An antibody Fv against a bacterial OB-fold domain

Our target was an OB-fold domain-containing protein from Pseudomonadota, possibly just one domain of it, with this sequence: MKTAAQSLIVLALTAFTLPSTAMSAELVTVADLHAKRSELGGKQVTVTGQVVKVNNDIMKRNFIHMQDGTGSGKTGKVIFTSQETAKVGDEISATGTVKLDVDFGMGYFYPVLVEKAAFKPAK

Our starting design was this pair of antibody variable domains: VH: EVQLVESGGGLVQPGGSLKLSCAASGFTLSDSSVHWVRQASGKGLEWVGRIRDKPINEATAYAASMRGRLTISRDDSKNTAFLQMNSLKSDDTAMYYCVIHDEEFPYQWGQGTLVTVSS VL: DIVMTQSPLSLSVTPGEPASISCRSSQSRLHENRKEVVEWYLQKPGQSPQPLIYLGSVRASGVPDRFSGSGSGTDFTLKIIRVEAEDAGTYYCMQSFQKPVTFGQGTRLEIK

The site centered on the target's stretch from D101 to P111, where an exposed M106 and G107 lead into the aromatic run Y108, F109 and Y110. Alongside lay K53, a strand and loop running from N55 to K60, and the lysines K74 and K77. At the start, the heavy chain mainly met F109, Y110 and K74, the light chain met I58, and both reached M106 and Y108.

I'll prefix antibody residues with H: or L: and leave target residues bare, numbering each chain sequentially rather than by an antibody scheme. Every structure and every effect on binding here was computed, a model's judgment of the interface, and none was measured. Each design was made from, and compared with, the best one so far, which I'll call the template.

1. We began with H:D53V, H:H101N and L:S57K, and predicted binding was improved. In CDR-L2, the serine had only grazed I58. The lysine lay along D57 and I58, formed a salt bridge with D57 and hydrogen-bonded to the backbone of N56 and D57. In CDR-H2, valine replaced a carboxylate against F109, plausibly a better partner for an aromatic ring. In CDR-H3, asparagine kept the histidine's hydrogen bond to the G107 backbone but gave up M106 and Y108. Elsewhere, H:Y107 picked up Y108, H:P55 reached D101 and H:D31 reached P111. We couldn't divide the credit among the mutations, and all three entered the template.

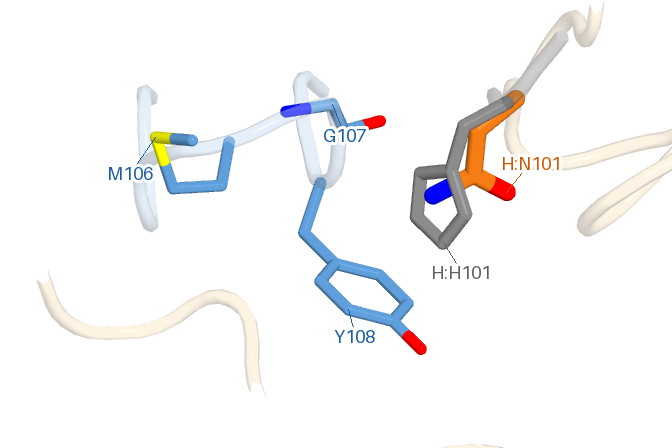
H:H101N beside target M106, G107 and Y108, with the old side chain in gray, the new one in orange and target residues in blue. Dashes in these pictures mark polar contacts in a single prediction; the text counts only contacts that most of the models share.

2. Next came L:V58I, which was predicted to be harmless, with no real gain. This CDR-L2 valine rested against N55 and I58, and isoleucine did the same. Apparently there was room for another carbon but nothing new for it to reach. We kept valine.

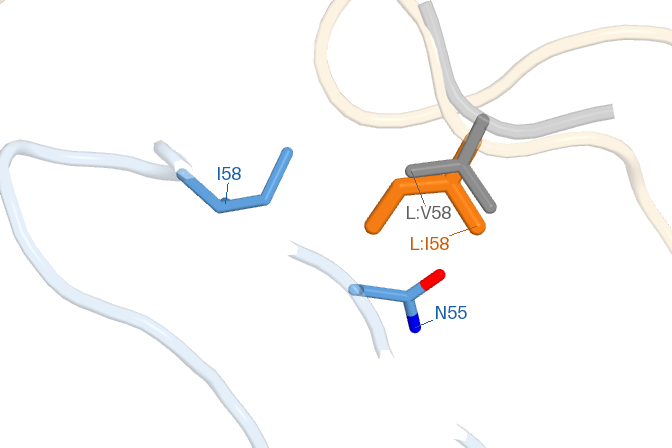
L:V58I with target N55 and I58.

3. With H:R52T, L:Y54F and L:L55Y together, predicted binding was reduced. Threonine in CDR-H2 lost the arginine's salt bridge with D103. Phenylalanine, lacking the framework tyrosine's hydroxyl, lost the hydrogen bond to K53. The new tyrosine in CDR-L2 kept the leucine's contacts with I58 and Y108 and added M59, while a hydrogen bond to Y110 replaced the backbone one to Y108. The lost polar interactions may have outweighed the additions, but no mutation was tested alone. The template stood.

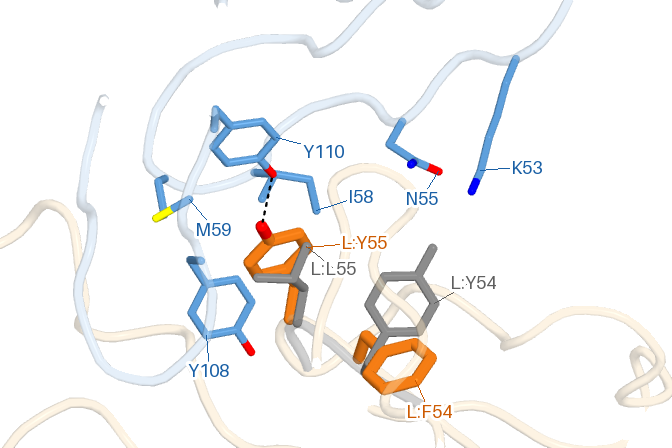
L:L55Y and L:Y54F among target K53, N55, I58, M59, Y108 and Y110.

4. H:R50K was predicted to be harmful. This CDR-H2 arginine just brushed M106, and lysine made no lasting contact with the target. So faint a contact hardly explains the result. Perhaps the guanidinium group helped organize the neighboring antibody loops in a way lysine couldn't. Arginine stayed.

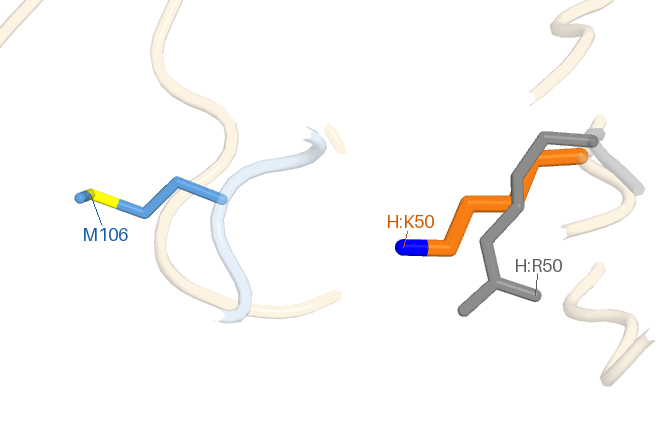
H:R50K near target M106.

5. H:D31E left predicted binding essentially unchanged. In the template, this CDR-H1 aspartate touched P111. The longer glutamate kept that contact and added salt bridges with R37 and K74. Why no benefit? Exposed charge pairs often barely repay the cost of shedding water and fixing flexible side chains, and that may have applied here. We stayed with aspartate.

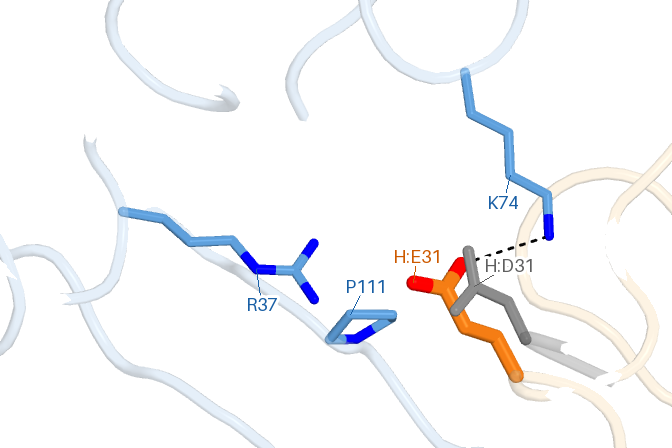
H:D31E with target R37, K74 and P111.

6. The combination of H:P55F, H:E103Q and L:E39Q was predicted to be very harmful. In the template, the CDR-H2 proline sat against D101 and F109, the CDR-H3 glutamate lay against I79 and Y110, and the CDR-L1 glutamate hydrogen-bonded to Y108. After the mutations, the model couldn't place the antibody reliably, so we had no new contacts to read. A bulky ring replacing proline might have disturbed its loop, or an amide might have been a poorer acceptor for Y108, but those are guesses. None of the three was kept.

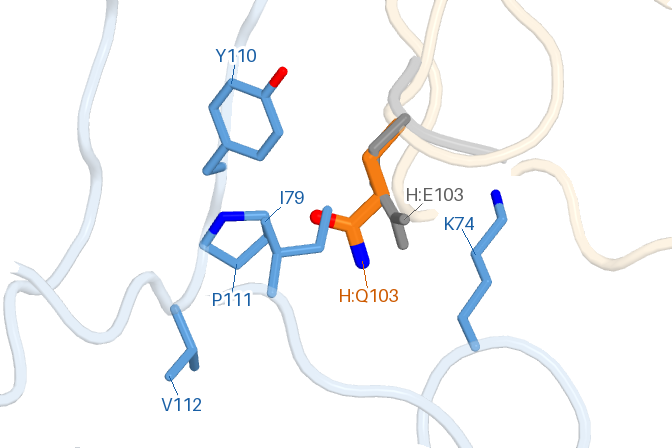
H:E103Q with target K74, I79, Y110, P111 and V112.

7. Then came three leucines, H:S33L, H:I56L and L:V37L, and predicted binding was improved. In CDR-H1, serine had scarcely reached G107, whereas leucine settled against it. Glycine has no side chain, so a partner has to reach in to cover its backbone. In CDR-H2, leucine kept the isoleucine's contact with F109 and extended to D103. In CDR-L1, valine had no consistent partner in the template, and leucine found M59. Broader nonpolar coverage was a reasonable explanation for the set as a whole, which became the template.

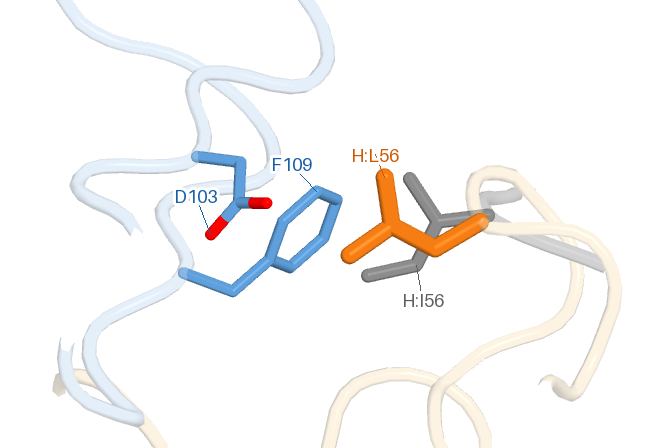
H:I56L against target D103 and F109.

8. H:E103P, on its own, was predicted to be helpful. The CDR-H3 glutamate had been lying against I79 and Y110 with no salt bridge in this template. Proline kept Y110 and exchanged I79 for P111. I'd infer that a compact nonpolar ring suited this patch better than a carboxylate, and it may also have stiffened the loop. Elsewhere, H:F27 gained contact with K74, while the salt bridge from H:R52 to D103 dropped out. We carried the proline forward.

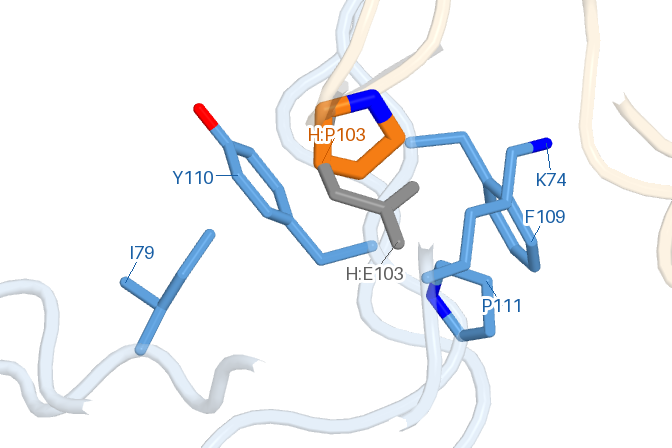
H:E103P with target K74, I79, F109, Y110 and P111.

9. Predicted binding was reduced by L:S96M. This CDR-L3 serine hydrogen-bonded to the backbone of M106, and methionine offered only nonpolar contact with that residue. H:Y107 gained a hydrogen bond to Y108, and L:R34 one to the F104 backbone, but H:F27 lost K74 and L:K57 no longer lay against D57. The larger side chain seemed to have sacrificed a well-placed hydrogen bond and nudged the wider interface. Serine remained.

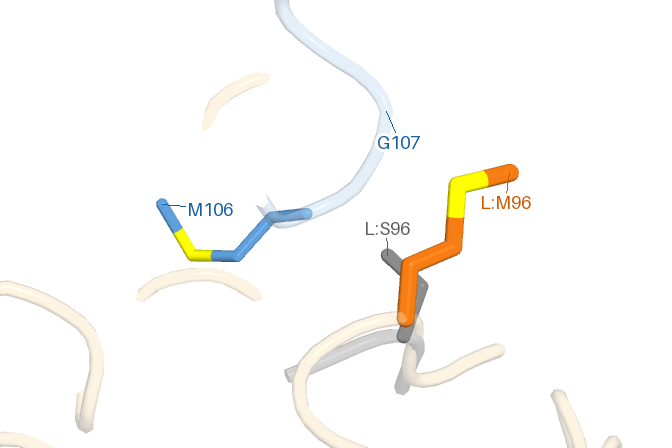
L:S96M beside target M106 and G107.

10. For L:L37A, predicted binding was improved. In the current template this leucine touched M106, and alanine managed that too. The gains came from its CDR-L1 neighbors: L:N33 and L:E36 both reached M59, and L:E36 hydrogen-bonded to its backbone, although L:E39 lay less closely against Y108. Removing bulk probably let the loop settle nearer the target. So a residue that arrived in a helpful set wasn't necessarily the best choice for its position. Alanine joined the template.

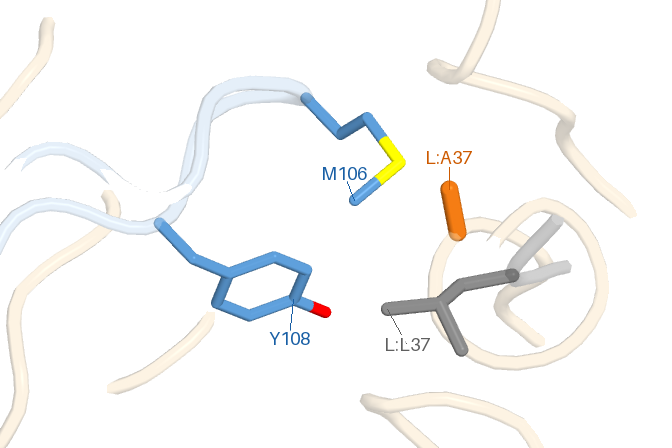
L:L37A with target M106 and Y108.

11. H:L56Q was predicted to be strongly harmful. Leucine had rested against D103 and F109. Glutamine still touched F109 and even hydrogen-bonded to D103. However, H:L33 lost G107, L:N33 lost M59, and L:E36 lost its hydrogen bond to the M59 backbone. With losses in both chains, I'd infer that a hydrophobic side chain here helped seat the whole antibody, and that the new hydrogen bond was no substitute. We kept leucine.

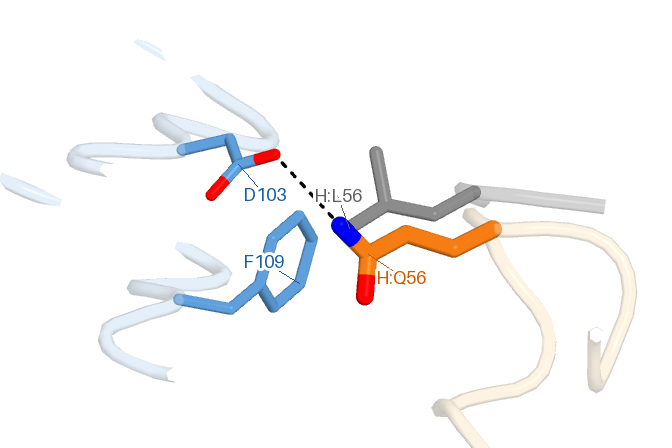
H:L56Q against target D103 and F109.

12. With H:L33V, predicted binding was reduced. Leucine covered G107, while the shorter valine only skimmed it, much as the original serine had. This isolated a position we had previously changed only in company, and it suggested that reach mattered here, since being nonpolar wasn't enough. The template kept its leucine.

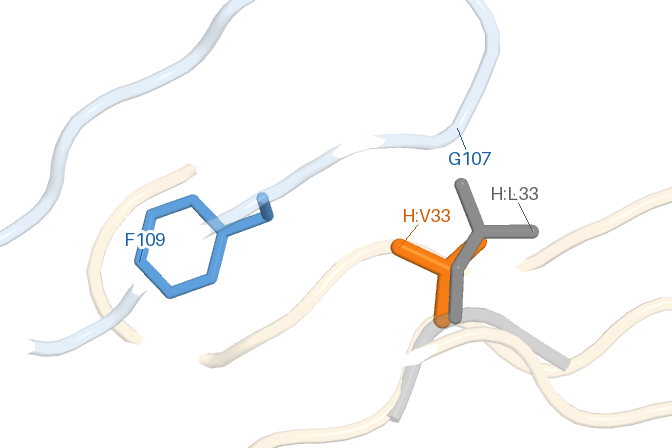
H:L33V near target G107 and F109.

13. L:N33Y was predicted to be harmless, though no better. The CDR-L1 asparagine touched M59 and M106. Tyrosine kept both, added K60 and hydrogen-bonded to R61, while L:F97 lost contact with M106. The gains and the loss may have canceled, or contacts at this edge may simply have counted for little. Asparagine stayed.

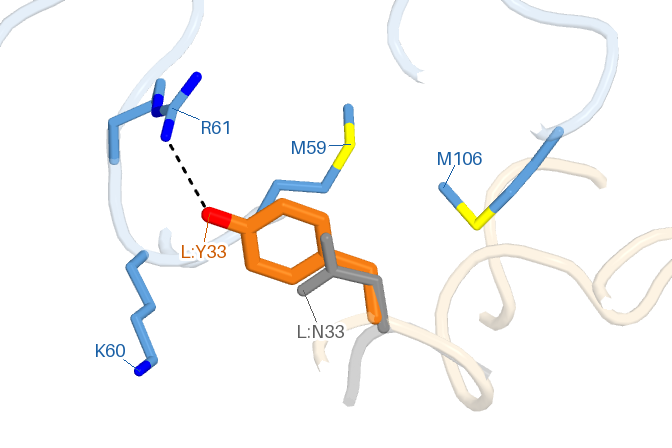
L:N33Y with target M59, K60, R61 and M106.

14. After L:N33I, predicted binding was about unchanged. Isoleucine held neither of the asparagine's contacts with M59 and M106, though neighboring L:R34 now touched M106. Since extra contacts from tyrosine and none from isoleucine gave similar results, this position looked forgiving. The template stayed as it was.

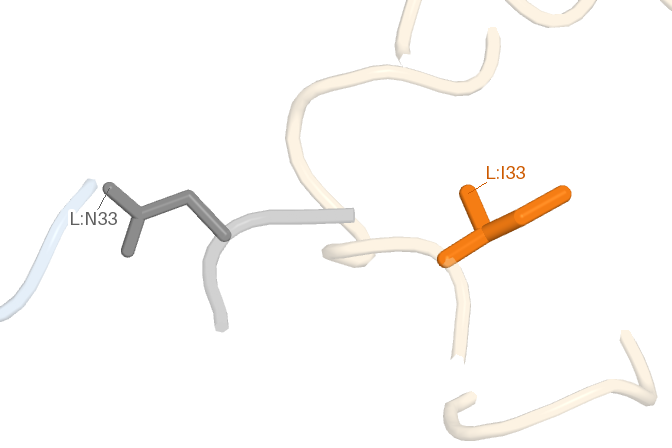
L:N33I, with the old binder laid onto the new pose and no target residue near enough to draw.

The best design overall was therefore the tenth, carrying H:S33L, H:D53V, H:I56L, H:H101N, H:E103P, L:V37A and L:S57K. Its predicted binding was greatly improved over the start, and its interface was modeled with confidence. Here is its sequence: VH: EVQLVESGGGLVQPGGSLKLSCAASGFTLSDSLVHWVRQASGKGLEWVGRIRVKPLNEATAYAASMRGRLTISRDDSKNTAFLQMNSLKSDDTAMYYCVINDPEFPYQWGQGTLVTVSS VL: DIVMTQSPLSLSVTPGEPASISCRSSQSRLHENRKEAVEWYLQKPGQSPQPLIYLGKVRASGVPDRFSGSGSGTDFTLKIIRVEAEDAGTYYCMQSFQKPVTFGQGTRLEIK

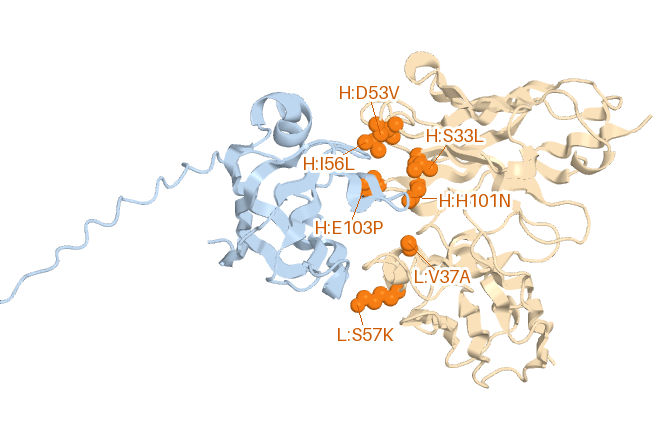
The whole final complex, with the target in pale blue, the binder in pale orange and side chains that differ from the start as orange spheres.

So what did this target want? The predictions favored nonpolar cover along G107 to P111: leucine at H:33 to reach G107, leucine at H:56 against F109, and proline at H:103 against Y110 and P111. Around M106, they favored small residues, with alanine at L:37 leaving room and serine at L:96 bonding to the backbone. They also preferred arginine to lysine at H:50, for reasons the contacts didn't settle.

Other features of the favored design were tested only in groups. These included H:V53 and H:P55 against F109, L:L55 against I58 and Y108, and a set of polar pairings: L:K57 with D57, H:R52 with D103, L:Y54 with K53, L:E39 with Y108, and H:N101 with the G107 backbone. H:D102 and H:E104, which paired with K74 and K77, were never varied.

The predictions argued against a polar amide at H:56, a shorter side chain at H:33, and bulk at L:37 or L:96. They were indifferent to the substitutions tried at H:31, L:33 and L:58, where even new salt bridges or a new hydrogen bond brought no gain. What they favored most clearly was a close fit around the target's M106 to P111 stretch.